A minibinder for a bacterial GrpB family protein

The binder covers a surface of the target, a bacterial GrpB family protein, where strands and loops meet a group of helices. Aromatic and aliphatic side chains lie there among many charged ones. The binder is a helical miniprotein of 77 residues, and it starts out making most of its contacts through its second helix.

Target sequence: MKVRVVEYKREWPGLYLDEAEKIKNILKDELVNIYHIGSTSVENLKAKPIIDIMVVVKGITKVDNHNKEFESLGYEPKGEYGMIGRRYFRKGLENRTHQIHIFESSNSNDIERHLAVRDYLREHPDYAIEYGELKSKLAIMFPSDIEAYCDGKDEFVKELERKALDWYKNK

Starting binder sequence: RKLSAILLAFLQSDEFDEYMDLYQDYPGFGSASEENQQYYAVARRLRRAIRAGNNEATEEEERLLRELYRRMRRRRQ

Backbone model:
């Protein structure tokens, strides 16, 4: 798998907003909230150019009734994809453009963790820059070795989550 | 007892590469949960054991992965 990390792109928030409107039109009354998450949601953070979207719904099993509508937008439904209680969708095949992570509103722990990390990085721009530089360095060192890339950032990501959750609960 | 064919195919595929990448970019990978972190680590070891043809390690990691998955399901309930 190729590893590609790029400079932050100012068009990323607009790409999120455009896609979020399409998702709202699919889910309608099932939708509780929708968020831009992940590295593309943090200004000046070097990232893989993939728009990650978190969707909060009333009933997670109801999402499965909409799989064909997501497919009509170009998404591949992946079910839980290793995270129990999530629905994961991805768009763009080899040229991934968007990923959707759907959680039930009762799943406050998973929702909070995604928002805490995003918000922490937004509020700590020096730390976000440091994370981006680490990712960029690892992508250069391991351009075709995703496992080595992931291993190289593991400790940083664990510490980031710890800091973000602690910060989020105290703010 | 055996892993489902779907799970085995997933662990051996470039698809698992995508899973590893996704897991690392979303600290909400349940990473405040030691069980989710253990599950991820075991899944990676299982993949390596299968690729190396190490039948003893494959069986050991498979047992642990199923146990971790069952515990994670119970906690969610």
């Amino acid at each position: 798998m190729k590893v590609r990390v790029v400079e932050y792109k100012r068009e990323w928030p607009g790409l999120y907003l455009d896609e979020a409107e399409k998702i709202k039109n699919i889910l309608k009354d099932e939708l509780v909230n929708i968020y831009h998450i992940g590295s593309t949601s943090v200004e000046n953070l070097k990232a893989k150019p993939i728009i990650d979207i978190m969707v909060v719904v009333k009933g997670i099993t109801k999402v499965d009734n909409h799989n064909k509508e997501f497919e009509s937008l170009g998404y591949e439904p992946k079910g839980e994809y290793g995270m129990i209680g999530r629905r994961y969708f991805r768009k763009g095949l080899e040229n991934r453009t968007h990923q959707i992570h759907i959680f039930e509103s009762s799943n406050s722990n998973d929702i909070e963790r995604h928002l805490a990390v995003r918000d922490y990085l937004r509020e700590h721009p020096d730390y976000a820059i440091e994370y981006g530089e680490l990712k960029s360095k690892l992508a250069i060192m391991f351009p075709s070795d995703i496992e080595a890339y992931c291993d190289g950032k593991d400790e940083f990501v664990k510490e980031l989550e710890r800091k973000a959750l602690d910060w989020y609960k105290n703010k | 007892r055996k892993l489902s064919a779907i799970l085995l195919a997933f662990l051996q595929s470039d698809e698992f590469d995508e899973y590893m990448d996704l897991y690392q970019d979303y600290p909400g990978f349940g990473s405040a949960s030691e069980e989710n972190q253990q599950y991820y680590a075991v899944a990676r070891r299982l993949r390596r054991a299968i690729r190396a043809g190490n039948n003893e390690a494959t069986e050991e990691e498979e047992r642990l992965l199923r146990e971790l998955y069952r515990r994670m399901r119970r906690r969610r309930q």

All structures and effects on binding here come from a prediction model, so they are informed guesses rather than measurements. Each trial makes substitutions in the best design so far and is compared with it.

1. Q: What happens with E15L/M20W/Q37R, in the binder's second and third helices? A: Predicted affinity decreases, and the starting design stays. The variant cannot be placed reliably on the target. Binder Glu15 had hydrogen bonds to target Tyr81 and a salt bridge to Arg90, which a leucine side chain cannot supply. Tryptophan may also crowd the spot where binder Met20 meets target Glu147, while binder Gln37 had no lasting contact. The blame cannot be divided.

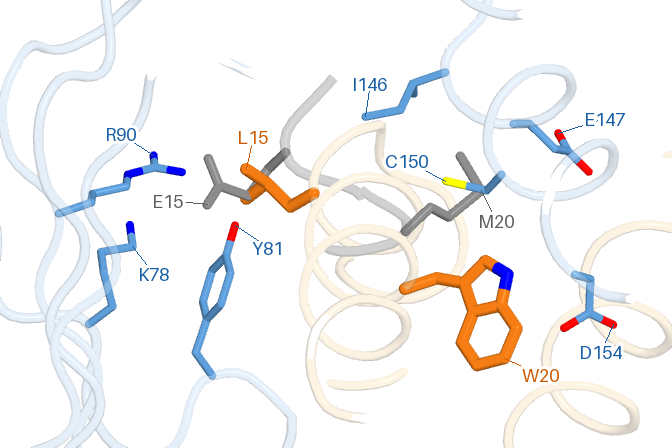
E15L and M20W near target Tyr81, Arg90 and Glu147, with old side chains in gray, new ones in orange and target residues in blue. Throughout, dashed lines are the polar contacts of just the one model drawn; a bond that most other predictions lack is treated as absent in the text.

2. Q: How does Y26F/Y39R, in the same two helices, fare? A: It is expected to be a much stronger binder and is carried forward. Binder Phe26 gives up tyrosine's hydrogen bond to target Asp52, keeps its place against Ile37, Gly38, Asp52 and His114, and adds His101. Binder Arg39 only grazes target Ile84. Burying a hydroxyl may cost more here than its hydrogen bond repays, though neither substitution is tested alone.

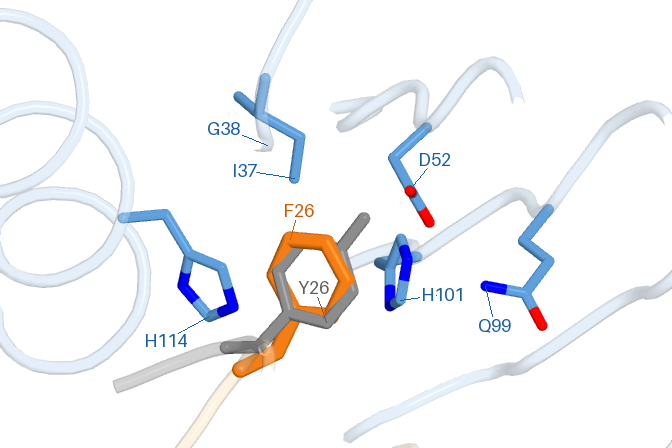
Y26F among target Ile37, Gly38, Asp52, His101 and His114.

3. Q: What does G30A do in the loop after the second helix? A: Predicted affinity is essentially unchanged, so it is not kept. Binder Gly30 hardly reached target Glu161, whereas alanine rests against it and makes a backbone hydrogen bond. An added contact need not bring a gain.

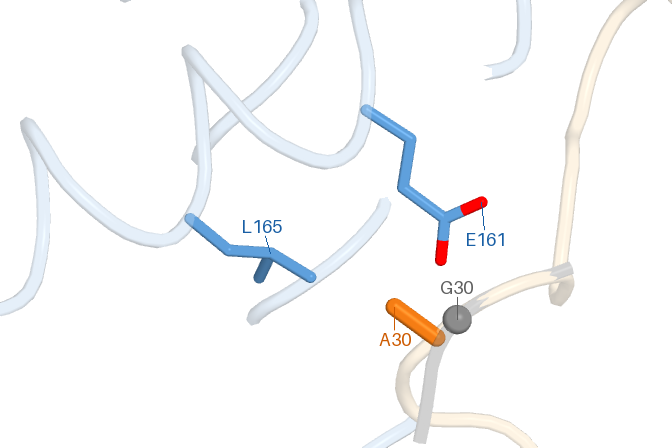
G30A beside target Glu161 and Leu165.

4. Q: What about E15T/N36F/M72A, spread over three helices? A: Predicted affinity decreases sharply, and the variant is set aside. No dependable bound arrangement emerges. Threonine is probably too short to replace binder Glu15 at target Tyr81, and has no charge for Arg90. Binder Asn36 had touched target Met83, and binder Met72 had lain against target Tyr81. Any of the three changes could be responsible.

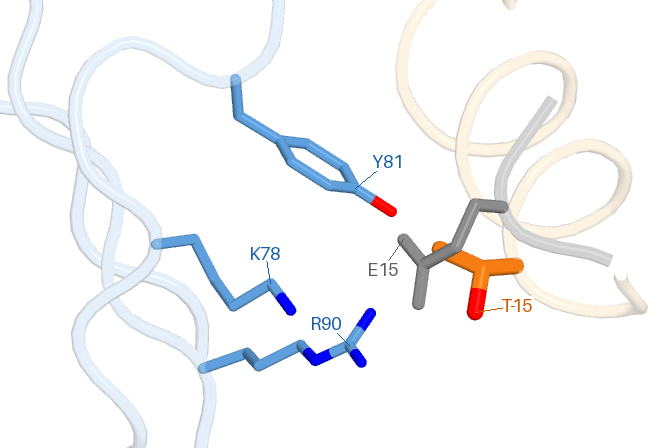
E15T with target Lys78, Tyr81 and Arg90.

5. Q: Where does L22F/G30A, in the second helix and the following loop, leave the design? A: It is expected to be a weaker binder and is dropped. Binder Phe22 keeps leucine's contacts with target Tyr81 and Tyr88 and reaches Gln99 and His101, while binder Ala30 touches target Glu161. Binder Glu15 loses its backbone hydrogen bond to target Tyr81. Since G30A alone was neutral, suspicion falls on the larger ring.

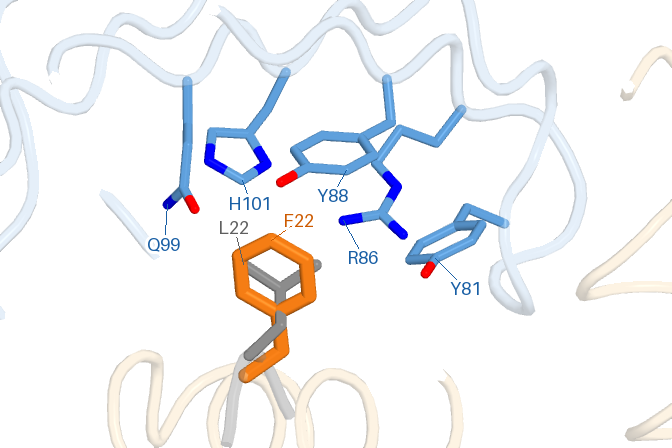
L22F near target Tyr81, Tyr88, Gln99 and His101.

6. Q: What follows from D17Q/Q24A/M72A, in the second and fourth helices? A: A large decrease in predicted affinity rules it out. The binder shifts on the target. Binder Ala24 loses glutamine's hydrogen bond to target Asp154 and lies against Ile146 and Tyr149. Binder Gln17 only skims target Ile146, which aspartate had contacted, and binder Ala72 lacks methionine's contact with target Tyr81. Salt bridges to target Lys48 and Arg96 also go, but no single cause is isolated.

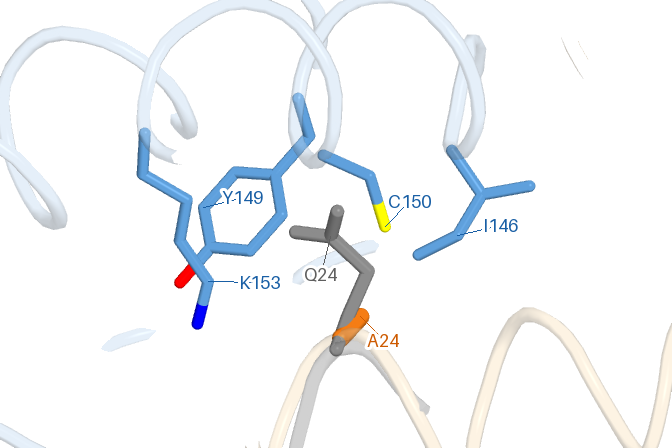
Q24A with target Ile146, Tyr149, Cys150 and Lys153, the old binder laid onto the new pose.

7. Q: And L22F by itself? A: This is expected to be a far weaker binder, so leucine stays. The ring touches target Arg86 and His101 as well as Tyr81 and Tyr88. Elsewhere, binder Met20 leaves target Ile146 and Cys150, and binder Pro27 loses its backbone hydrogen bond to target Arg113. A bulkier, stiffer side chain here probably disturbs the seating of the helix.

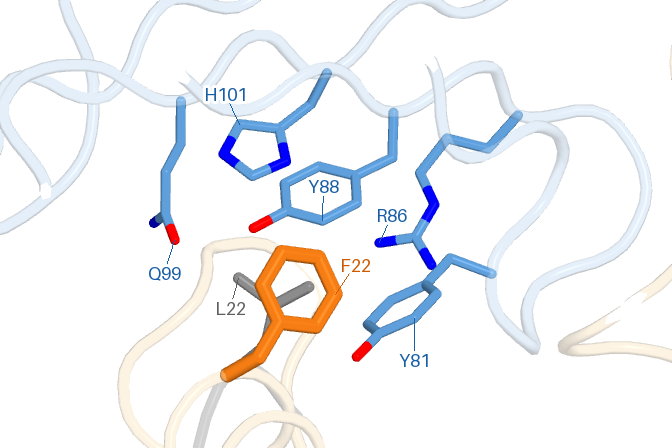
L22F among target Tyr81, Arg86, Tyr88 and His101.

8. Q: What is the effect of Q24S, late in the second helix? A: Predicted affinity holds about level, and glutamine is retained. Binder Ser24 still touches target Cys150 but loses the contact with Lys153 and the hydrogen bond to Asp154. That bond appears dispensable, perhaps because water can satisfy the same polar groups.

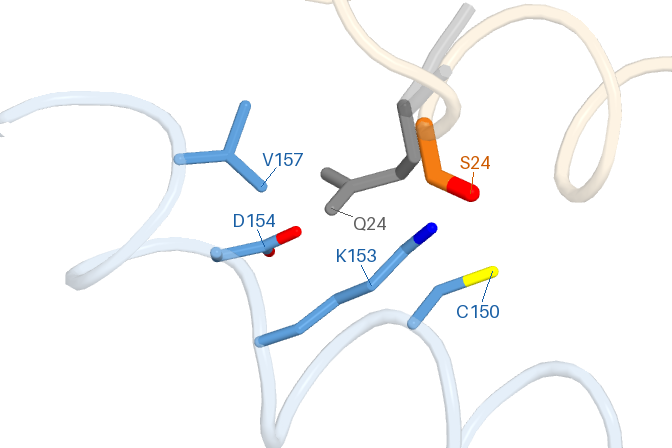
Q24S with target Cys150, Lys153, Asp154 and Val157.

9. Q: How does Y19T/M20I/R71Y, in the second and fourth helices, compare? A: It is expected to bind about as well and is not adopted. Binder Thr19 hydrogen bonds to the backbone of target Tyr81, which tyrosine only brushed. Binder Ile20 gives up methionine's contacts with target Ile146, Glu147 and Cys150. Binder Tyr71 loses arginine's salt bridge to target Glu80 but keeps the backbone bond to Gly82 and the contact with Ile84. Gains and losses may cancel.

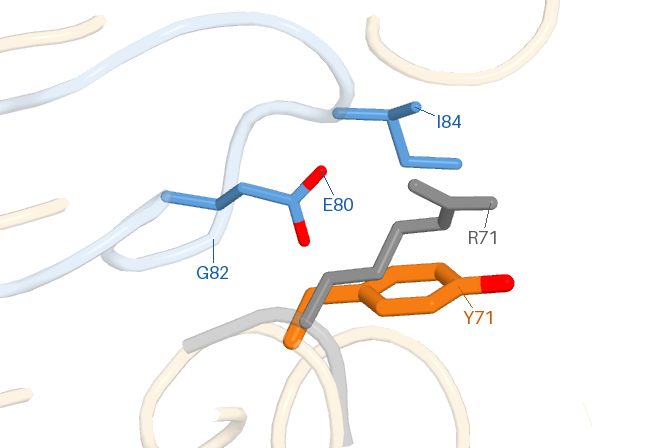
R71Y beside target Glu80, Gly82 and Ile84.

10. Q: What comes of D17L/S31A/Y40F, in the second helix, the loop and the third helix? A: Predicted affinity increases, making this the best design so far. Binder Leu17 lies against both Met1 and Ile146 of the target, where aspartate met only Ile146. Binder Ala31 grazes target Asn109, and binder position 40 has no lasting contact before or after. Replacing a charge with a hydrocarbon beside two nonpolar residues is a plausible explanation, but the three substitutions share the result.

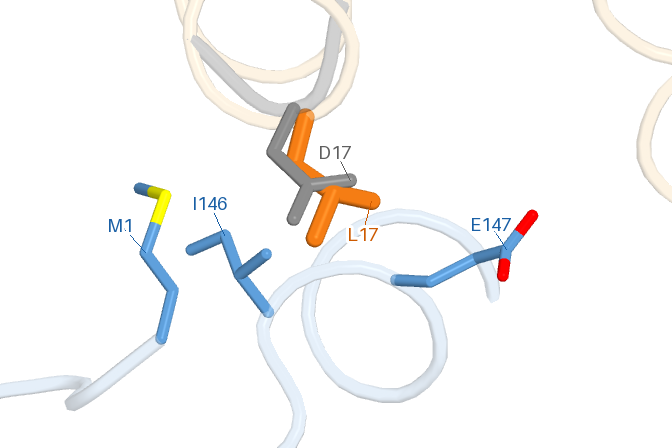
D17L with target Met1, Ile146 and Glu147.

11. Q: What about Y19W/F26V/F29Y, which changes three aromatic residues in the second helix and the loop? A: The variant is expected to be a weaker binder and is discarded. Binder Val26 keeps only target His101, losing Ile37, Gly38, Asp52 and His114. Binder Trp19 stays on target Tyr81 but leaves Gly82. Binder Tyr29 moves from target Asn109 and Arg113 toward Val157 and Lys158, and hydrogen bonds to Asp154. The underfilled space at position 26 is a likely contributor, though not a proven one.

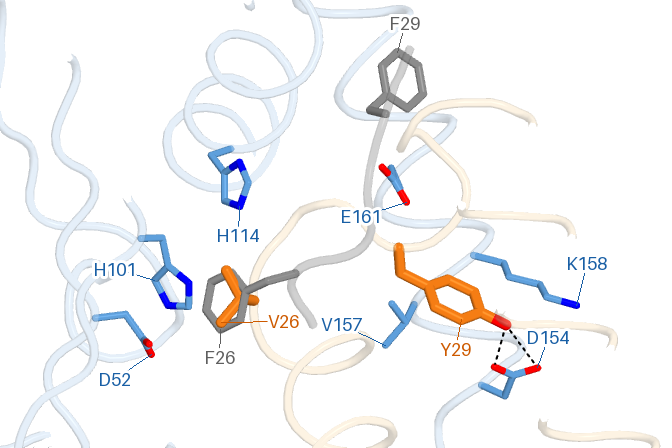
F26V and F29Y with target Asp52, His101, His114, Asp154, Val157 and Lys158.

12. Q: What does P27G do at the start of the loop? A: Predicted affinity increases, and glycine is carried forward. Binder Pro27 rested on target Arg113, which glycine only brushes. However, the backbone of binder Phe26 now hydrogen bonds to target Arg113 in place of binder Asp25, and binder Gln24 regains its bond to target Asp154. Removing proline's rigid ring may let the neighbouring backbone settle more comfortably.

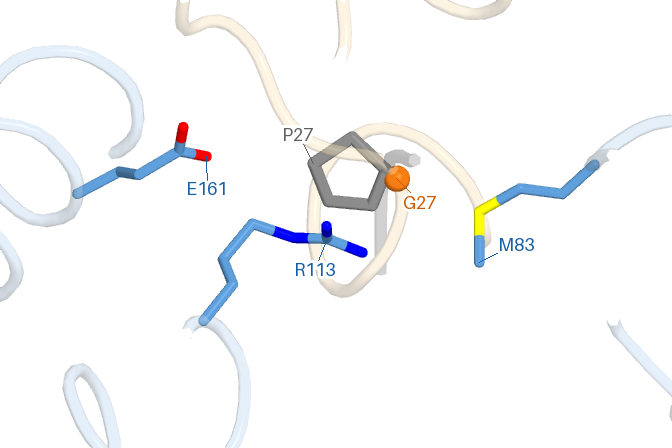
P27G near target Met83, Arg113 and Glu161.

13. Q: How does Y19I, in the middle of the second helix, turn out? A: Predicted affinity decreases, so tyrosine stays. Binder Ile19 touches target Tyr81 but no longer Gly82, and binder Glu15 and Arg71 both lose backbone hydrogen bonds to target Tyr81. The hold on this target loop seems to loosen. Size alone is an unlikely reason, since threonine, which could bond to the loop, was tolerated in combination in trial 9.

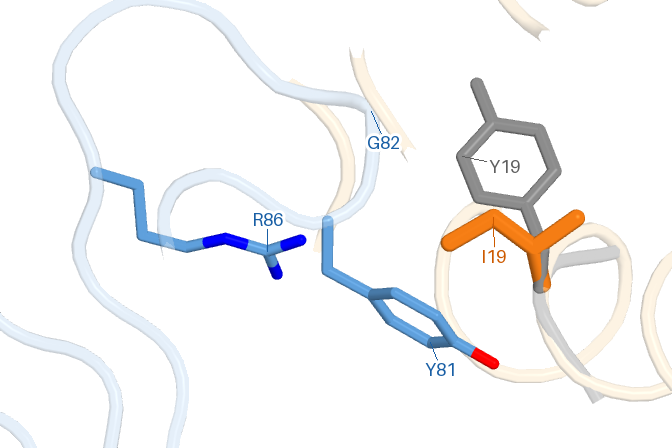
Y19I with target Tyr81, Gly82 and Arg86.

14. Q: What happens with E35D, early in the third helix? A: Predicted affinity hardly moves, and glutamate remains. The shorter binder Asp35 keeps the charge but loses the contact with target Ile84, which suggests that this contact contributes little.

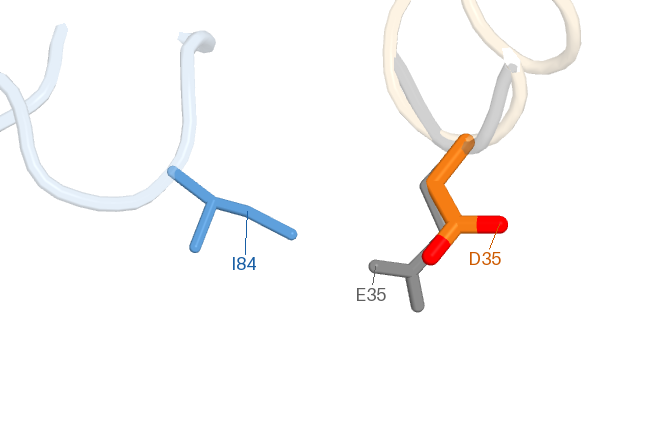
E35D beside target Ile84.

15. Q: What is the result of G28S/M72E/R74I, in the loop, the fourth helix and the tail? A: It is expected to be a much weaker binder and is not kept. The binder changes position. Its Ser28 gains a hydrogen bond to target Glu161, but its Phe26 and Phe29 lose backbone bonds to target Arg113 and Glu161, respectively. Binder Glu72 meets target Ile84 instead of Tyr81, and binder Ile74 loses arginine's faint contact with target Lys78. Lost loop flexibility or a charge replacing methionine could each be at fault.

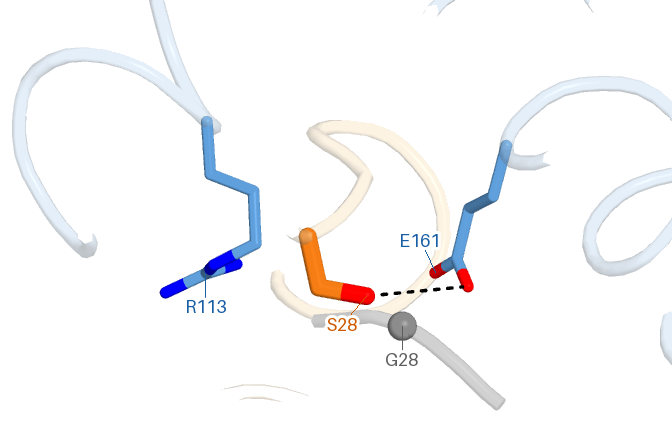
G28S with target Arg113 and Glu161, the old binder laid onto the new pose.

16. Q: How does E18I/R51K/R73K, in the second helix, the third helix and the tail, fare? A: Predicted affinity stays much the same, and the design is left as it was. Binder Ile18 trades glutamate's salt bridges to target Arg90 and Arg96 for packing against Tyr81 and Arg90, while still touching Met1. Binder Asp21 picks up target Arg96, which may compensate. Binder Lys51 preserves the salt bridge to target Glu147, and binder position 73 remains out of steady contact.

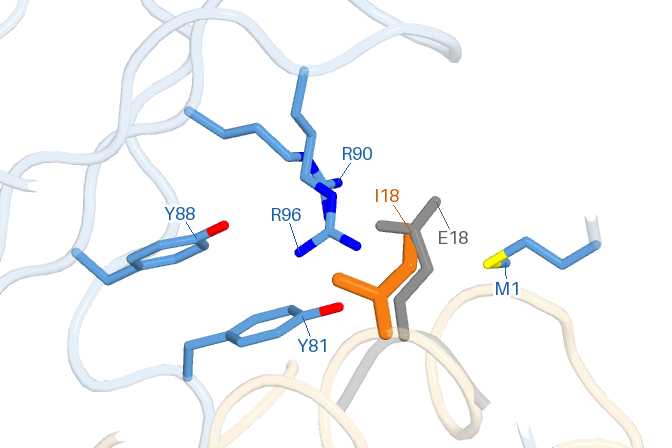
E18I among target Met1, Tyr81, Tyr88, Arg90 and Arg96.

17. Q: What does S33D do near the end of the loop? A: It is expected to be a comparable binder and is not adopted. Serine hardly met target Arg113, whereas binder Asp33 forms a salt bridge with it and a hydrogen bond to Asn109. It also approaches target Asp110 and Glu161, whose like charges probably offset the benefit.

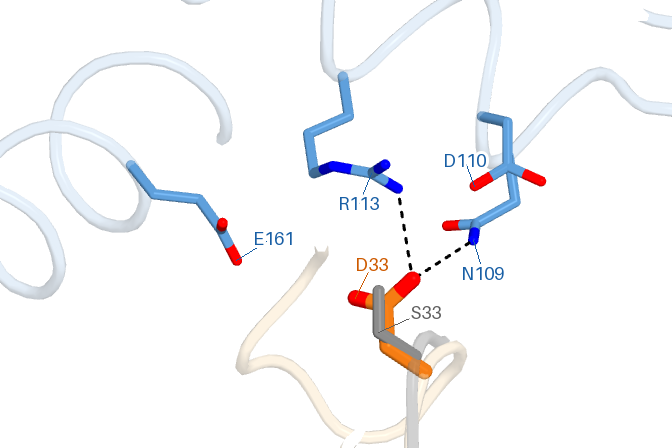
S33D with target Asn109, Asp110, Arg113 and Glu161.

18. Q: And R74K, in the tail? A: There is no real change in predicted affinity, so arginine stays. Both side chains are positive and only graze target Lys78, with lysine also skimming Gly79 and Glu80. So light a contact presumably offers little to gain or lose.

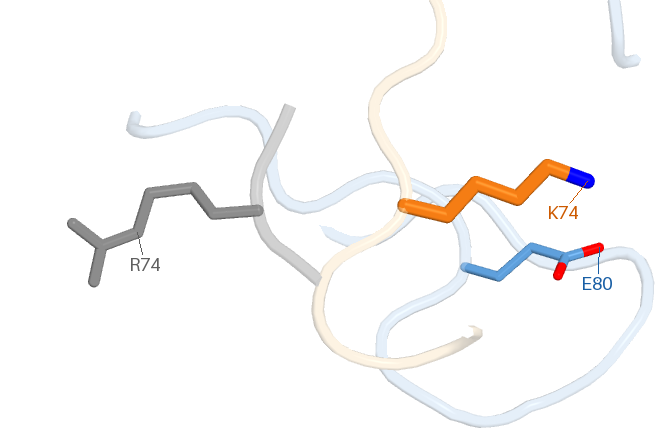
R74K near target Glu80, the old binder laid onto the new pose.

The best design overall comes from trial 12 and carries D17L/Y26F/P27G/S31A/Y39R/Y40F. It is expected to be a much stronger binder than the start, and its interface is predicted with confidence.

Final binder sequence: RKLSAILLAFLQSDEFLEYMDLYQDFGGFGAASEENQQRFAVARRLRRAIRAGNNEATEEEERLLRELYRRMRRRRQ

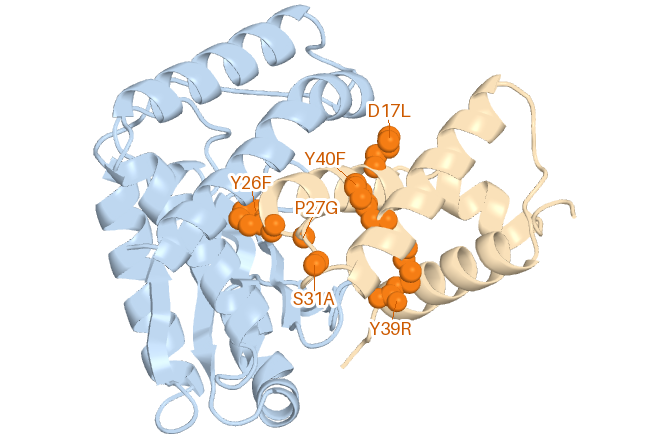
The final complex, with the target in pale blue, the binder in pale orange and side chains that differ from the start as orange spheres.

What does this target want from a binder? The predictions favor a second helix that presents phenylalanine at 26 to target Ile37, Gly38, His101 and His114, leucine at 22 to Tyr81 and Tyr88, and leucine at 17 to Met1 and Ile146. The support for positions 17 and 26 comes from combined substitutions. Glycine at 27 is favored over proline, apparently for its backbone freedom.

The target loop around Tyr81 is held by binder Glu15, Tyr19, Arg71 and Met72. Every variant replacing Glu15 or Met72 has lower predicted affinity, although always alongside other substitutions, so a long acidic side chain at 15 and a long nonpolar one at 72 are the safer choices. Binder arginines at 44, 47, 48 and 51 complement target Glu147, Asp151 and Asp154, but their individual worth is untested.

The predictions argue against phenylalanine at 22, isoleucine at 19 and, less certainly, a small side chain at 26. They give little reward for the extra contacts at 30 and 33, and they tolerate modest changes at 24, 35 and 74.